# Designing a nanobody against a bacterial PqqD family protein

Target, a bacterial PqqD family protein or one domain of it: MSDNESGTPRAKWSRSQRFRLTPAGRDAGNSYRQDIVASRAEAGRKSFDEARGAWAARLALEPTDGLYLGELLEAPRTIQEIVAALDGCGPQRSDVRPAIERLVHVRMMELVEPPPAPPAPRWRW

Starting nanobody, numbered sequentially along the chain: QVQLQESGGGLVQAGGSLRLSCAASGSISSIALMGWYRQAPGKQREFVAISDGVLKAIAGSVKGRFTISRDNAKNTVYLQMNSLEPEDTAVYYCNVDLFGPEYWGQGTQVTVSA

Predicted complex (target, then binder):
Amino acid sequence: MSDNESGTPRAKWSRSQRFRLTPAGRDAGNSYRQDIVASRAEAGRKSFDEARGAWAARLALEPTDGLYLGELLEAPRTIQEIVAALDGCGPQRSDVRPAIERLVHVRMMELVEPPPAPPAPRWRW
Amino acid sequence: QVQLQESGGGLVQAGGSLRLSCAASGSISSIALMGWYRQAPGKQREFVAISDGVLKAIAGSVKGRFTISRDNAKNTVYLQMNSLEPEDTAVYYCNVDLFGPEYWGQGTQVTVSA
Repeated sequence: MSDNESGTPRAKWSRSQRFRLTPAGRDAGNSYRQDIVASRAEAGRKSFDEARGAWAARLALEPTDGLYLGELLEAPRTIQEIVAALDGCGPQRSDVRPAIERLVHVRMMELVEPPPAPPAPRWRW
Repeated sequence: QVQLQESGGGLVQAGGSLRLSCAASGSISSIALMGWYRQAPGKQREFVAISDGVLKAIAGSVKGRFTISRDNAKNTVYLQMNSLEPEDTAVYYCNVDLFGPEYWGQGTQVTVSA
């Protein structure tokens, strides 16, 4: 993927940065779950690719976004946790960070504010 | 990578009940679909039931007789089959769908005698 354009830094987030769904992202993730389950029960049912393609087109998302949104339905997660959870599910490891960046950009996901750093130790003095 | 182990099949008289189980080993996404398909001799494999743990879909031909359930702590899906009929005779396959990659069990035979 072309991620080095115009000198914009590609990866600014720490490994501990967690992401959560916005309300729109949660609605989208729940609708993906509903659409896929319903597609399995229809006579002459669509393939998974057709069903997730229709879902994605309706929401102006990518078909694989349902997987990323789904991983955040239960709890906020880091990119590494999302990568691990989706290993073997189709997306390559290198696809995950750009997808999360796009989903944050379109406000389906947002950063979870990290806890305050502990005070620096004063004993050194 | 997911491996599936079905159990609970067997021979039963019409009107009887069976409970199928399928345990998945490995890491499964929180929204994975688990379910059951069946294949009778000389027929194509057909959908029976699927669940993501919250939502369920059940084939019309078995609705009211079959119930799907999950124990997420054990990564196990169940199919309770009541009021069995001879046309329910088939090999029943567990399916786990990670919204692209699919995994299938080896199948368990269910035979319903008149």

Every structure and effect on binding below is a computed estimate, presumably reasonable but never measured.

## CDR1 and the neighbouring loops

Trial 1: what does P101→H do in the nanobody's CDR3?

Prediction: affinity is about unchanged, so the starting design remains the incumbent. Proline rests against target C89, while histidine finds no lasting partner. Gains and losses nearby may cancel: binder F99, for example, reaches target C89 but leaves I36.

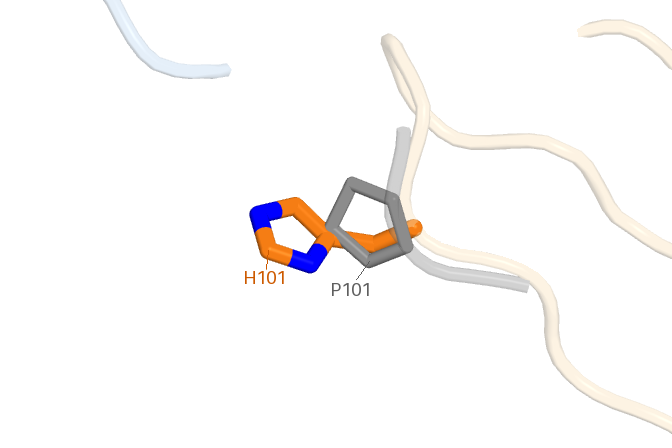
P101→H, with no target residue near enough to draw; close-ups show the old side chain in gray, the new in orange and target residues in blue. Only one of the repeated predictions is pictured each time, with dashes for its possible hydrogen bonds; the discussion ignores those that don't recur across predictions.

Trial 2: what follows from S30→G in CDR1?

Prediction: the calculation has no real preference, and serine stays. It only grazes target G70, E71 and E74, and glycine still brushes E71, so the side chain seems to contribute little.

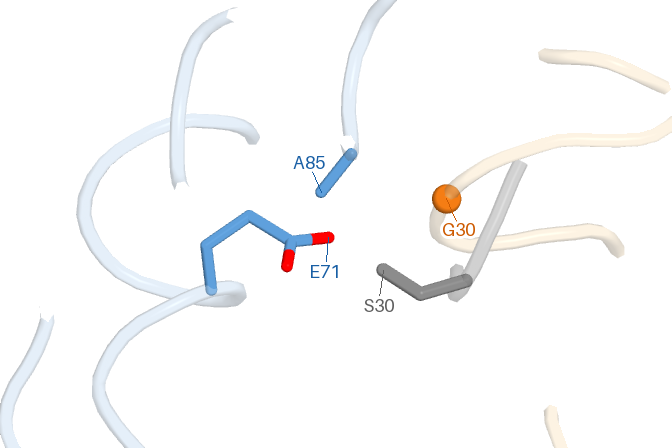
S30→G beside target E71 and A85.

Trial 3: how does S30→V + I50→E, in CDR1 and CDR2, compare?

Prediction: the pair is strongly disfavored, with no reliable bound arrangement. Binder I50 had packed against target R40. Glutamate might pair with arginine in principle, but it gives up that nonpolar surface, while valine adds a branched group at the interface edge. Either could be responsible.

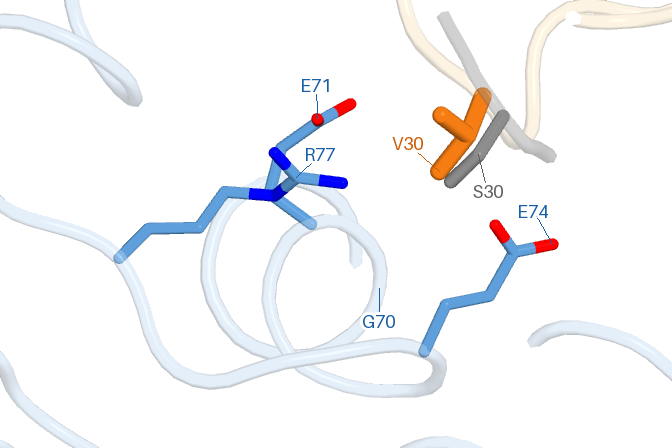
S30→V with target G70, E71, E74 and R77.

Trial 4: what happens with L98→Y in CDR3?

Prediction: affinity decreases, and the nanobody's placement becomes uncertain. Leucine lies against C89 in a target loop, where a broad, rigid ring may be harder to accommodate.

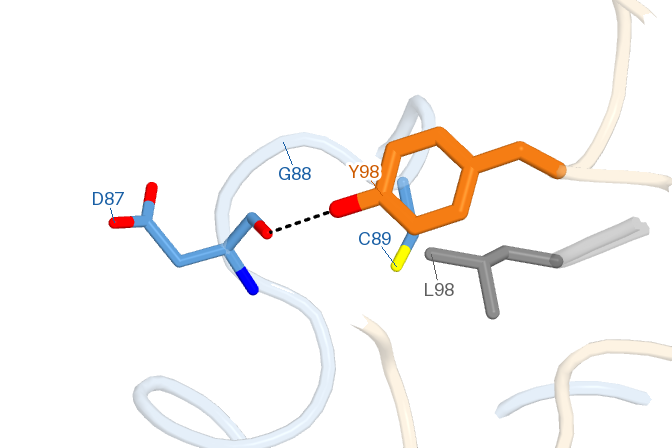
L98→Y beside target D87, G88 and C89.

Trial 5: and L33→E in CDR1?

Prediction: the modelled interaction gets weaker, with no dependable pose. Binder L33 lightly touches target I36, V37 and R40. Despite the arginine, this patch is largely nonpolar, and burying a carboxylate there is probably costly.

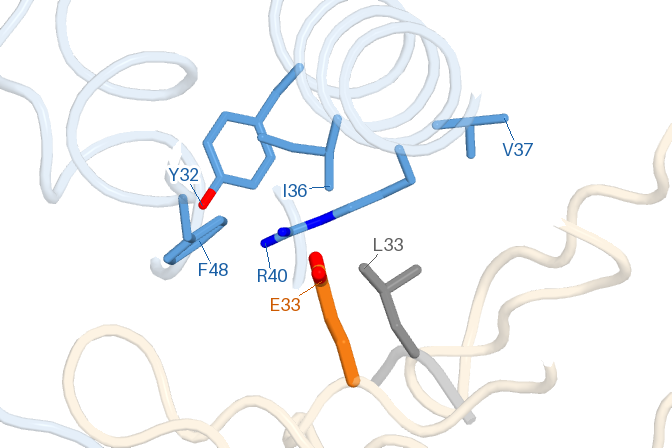
L33→E among target Y32, I36, V37, R40 and F48.

Trial 6: how does I31→W + P101→H, in CDR1 and CDR3, fare?

Prediction: it comes out ahead, and both mutations enter the incumbent. Isoleucine packs only against target G70. Tryptophan spreads across target Y32, R33, L67 and G70 and hydrogen bonds to E71, while binder S29 loses its own bond to E71. Glycine leaves room on a helix surface, which a large ring can plausibly fill. H101 again has no steady partner and made little difference alone, so tryptophan is the likely source of the gain.

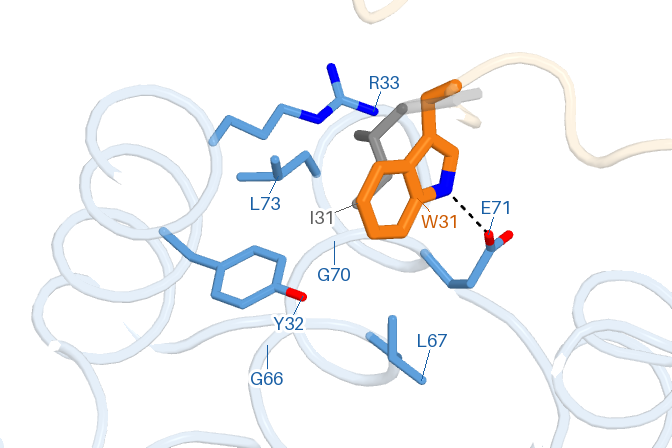
I31→W among target Y32, R33, L67, G70 and E71.

## Around the target's charged residues

Trial 7: what is the effect of D97→N in CDR3?

Prediction: the variant binds more weakly. Asparagine keeps aspartate's packing against target F48 but cannot form its salt bridge with R40. Binder Y37 also loses a hydrogen bond to target R45, and E102 its salt bridge there, so removing the charge may unsettle the wider polar network.

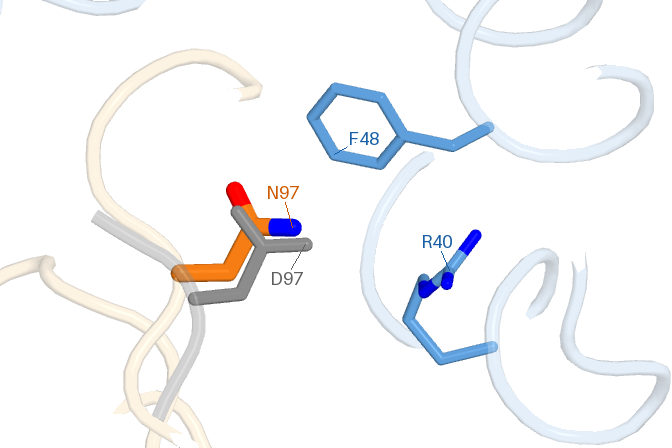
D97→N with target R40 and F48.

Trial 8: what about S29→D in CDR1?

Prediction: affinity falls sharply. Serine sits lightly against target E71 and C89, and aspartate keeps only the faint touch on C89. So small a contact change hardly explains the drop, but repulsion from the acidic E71 could.

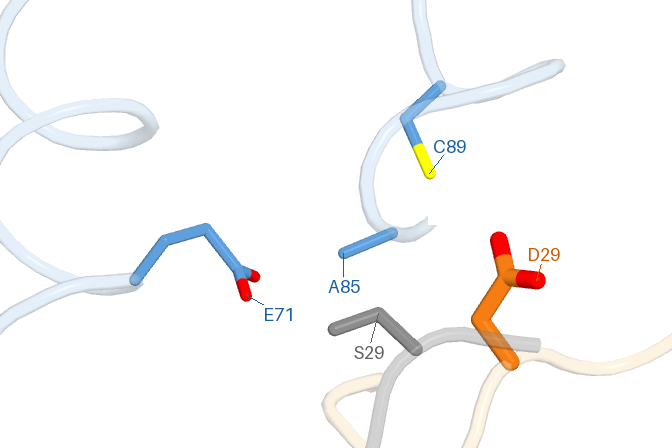
S29→D near target E71, A85 and C89.

Trial 9: where does K56→R + E102→M, in CDR2 and CDR3, land?

Prediction: far behind the incumbent, without a trustworthy pose. Binder K56 only skims target V37, and arginine preserves its charge. Binder E102 forms a salt bridge with target R45 that methionine cannot replace. That is the more obvious suspect, though neither mutation is tested alone.

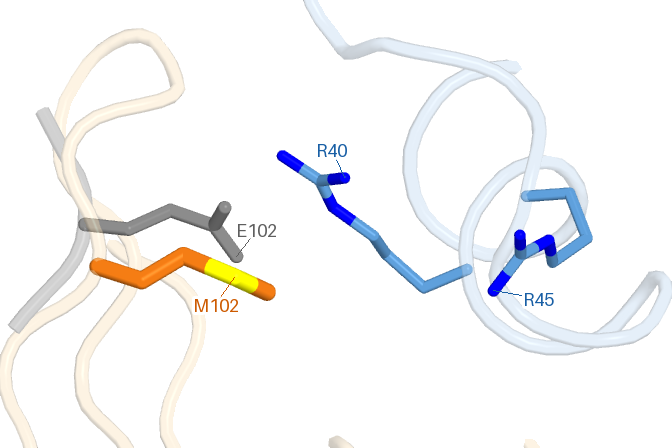
E102→M with target R40 and R45.

## CDR2 and the tip of CDR3

Trial 10: what comes of D52→V + L55→S in CDR2?

Prediction: binding is much weaker, and no convincing complex emerges. Binder D52 forms a salt bridge with target R33 and packs on V37, while L55 covers R33, Q34 and V37. The pair removes both a charge and a nonpolar cover from one helix face, and their effects cannot be separated.

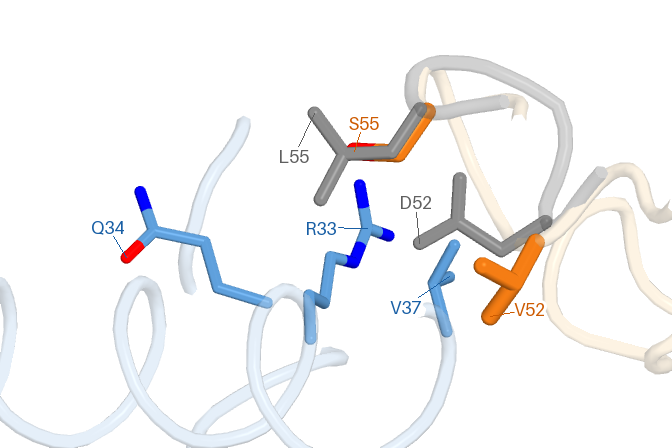
D52→V + L55→S laid onto the incumbent's pose, with target R33, Q34 and V37.

Trial 11: how does L55→M in CDR2 compare?

Prediction: the calculation disfavors it. Methionine keeps target R33 and Q34 but trades V37 for N30. Leucine's branched shape probably suits the nonpolar valine better than a flexible chain reaching toward a polar residue.

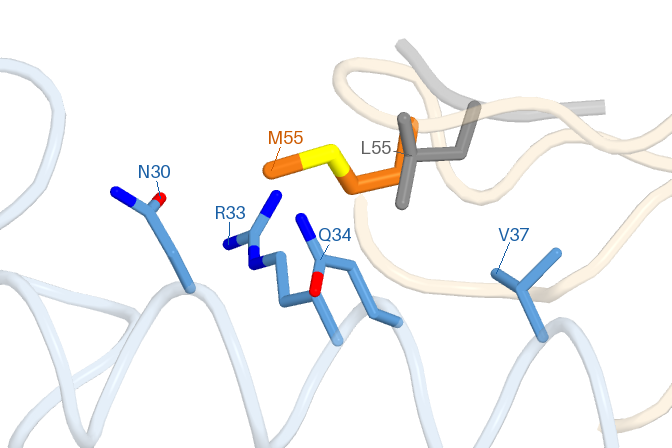
L55→M with target N30, R33, Q34 and V37.

Trial 12: what does G100→A do in CDR3?

Prediction: affinity decreases. Both residues make only glancing contact with target F48. Elsewhere, binder Y37 loses its hydrogen bond to target R45, while S29 regains one to E71. The contacts give no clear explanation, though the loop may need a backbone shape that glycine adopts more easily.

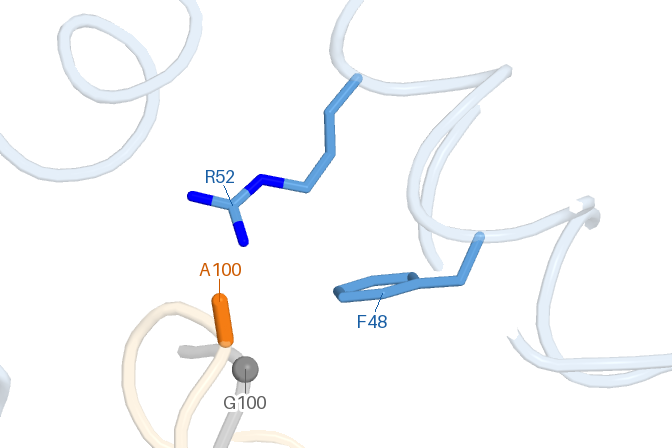
G100→A near target F48 and R52.

## Near target C89 and E71

Trial 13: what follows from S29→P in CDR1?

Prediction: the nanobody binds more tightly, and proline joins the incumbent. Like serine, it brushes target E71 and C89, and it adds a light touch on A85. Binder V54 now packs on target R33 and H101 on C89, although D97 loses its salt bridge to R40, which is evidently not indispensable. Proline may help by stiffening CDR1 without placing a negative charge near E71.

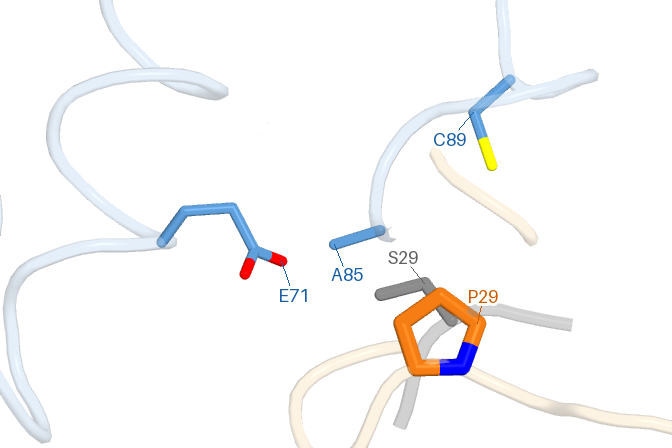
S29→P near target E71, A85 and C89.

Trial 14: how does L98→R in CDR3 fare?

Prediction: the modelled interaction gets stronger, and arginine is carried forward. Leucine by now scarcely reaches target C89, whereas arginine hydrogen bonds to the backbone of target D87. Binder H101 slips off C89. A long, flexible, positive side chain seems to suit this acidic loop in a way that tyrosine does not.

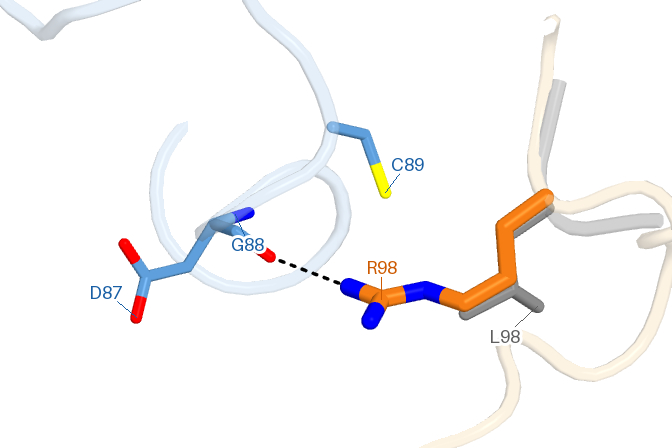
L98→R beside target D87, G88 and C89.

Trial 15: what happens with W31→R + E102→I, in CDR1 and CDR3?

Prediction: affinity drops steeply, and the pose is no longer well defined. The incumbent's tryptophan lies across target Y32, R33, L67 and G70 and bonds to E71. Arginine could in principle pair with E71 but lacks the broad ring, and isoleucine cannot keep the salt bridge from binder E102 to target R45. Either loss could account for the result.

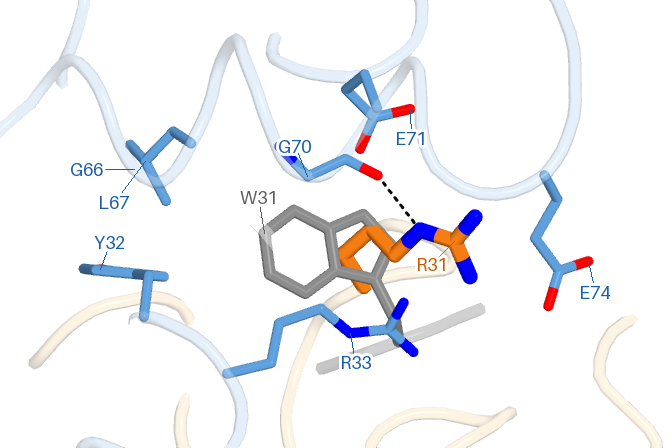
W31→R among target Y32, R33, L67, G70 and E71.

Trial 16: and R98→K in CDR3?

Prediction: the two are about level, so arginine stays. Lysine gives up the hydrogen bond to the target D87 backbone and packs on C89, as binder P29 now does too. The shared positive charge and flexibility may matter more than that particular bond.

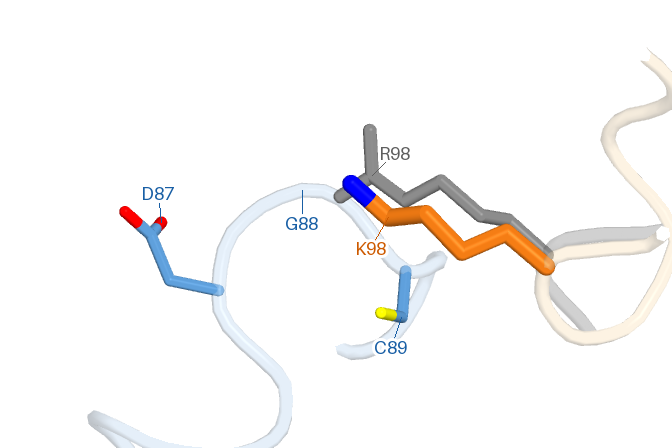
R98→K beside target D87, G88 and C89.

## Against the target's helices

Trial 17: what is the effect of F99→W in CDR3?

Prediction: it is heavily disfavored. Phenylalanine nestles among target F48, L67, L86 and C89. Tryptophan loses L86, and binder V54 comes away from target R33. The larger ring probably cannot seat as well in this hydrophobic pocket.

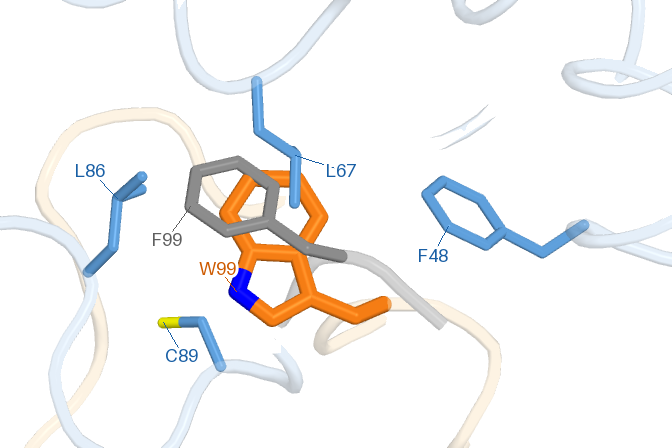
F99→W among target F48, L67, L86 and C89.

Trial 18: how does D52→E in CDR2 compare?

Prediction: it comes out far behind. Aspartate holds target R33 through both a salt bridge and a backbone hydrogen bond, and packs on V37. Glutamate keeps the salt bridge but loses the other links, and the pose shifts. Binder W31 leaves target Y32, V54 leaves R33, and L55 leaves V37. An extra methylene appears enough to displace the surrounding contacts.

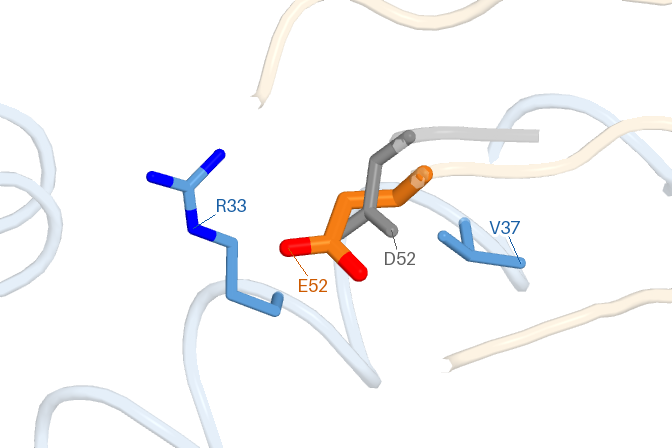
D52→E with target R33 and V37.

## The whole interface

The best design is the incumbent from trial 14, carrying S29→P + I31→W + L98→R + P101→H. It is predicted to bind much more tightly than the starting nanobody, with a confidently modelled interface.

Final sequence: QVQLQESGGGLVQAGGSLRLSCAASGSIPSWALMGWYRQAPGKQREFVAISDGVLKAIAGSVKGRFTISRDNAKNTVYLQMNSLEPEDTAVYYCNVDRFGHEYWGQGTQVTVSA

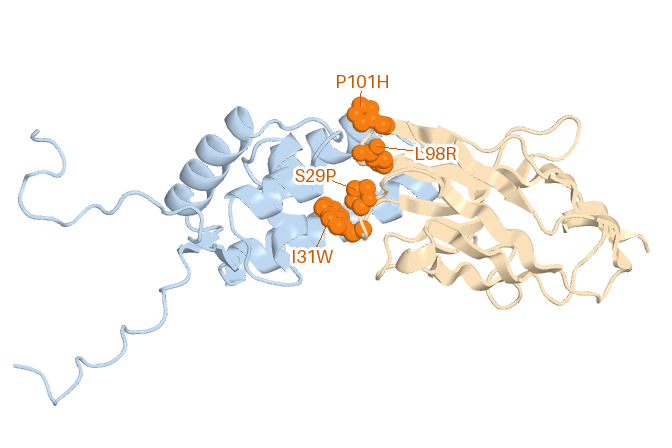
The final complex, with the target in pale blue, the nanobody in pale orange and side chains that differ from the start as orange spheres.

The predictions favor aromatic residues sized to their sites: tryptophan at binder position 31, lying over target G70 and bonding to E71, and phenylalanine at 99, among target F48, L67, L86 and C89. Binder L33, I50 and L55 supply nonpolar packing along the target helix from R33 to R40. Framework residues Y37 and F47 also meet target R40, R45 and A41, though neither is varied here.

Among charged residues, the calculations prefer the short aspartate at binder 52 against target R33, aspartate over asparagine at 97, and arginine or lysine at 98 near target D87. Glutamate at 102 pairs with target R45 and seems worth keeping, although it is only replaced alongside other mutations. Proline is favored at 29 and glycine at 100, while glycine at 30 and histidine at 101 make little difference.

The predictions argue against acidic residues at binder 29 and 33, tyrosine at 98, and even conservative-looking swaps at 52, 55, 99 and 100, where the fit appears to depend on length and shape as much as on chemical class.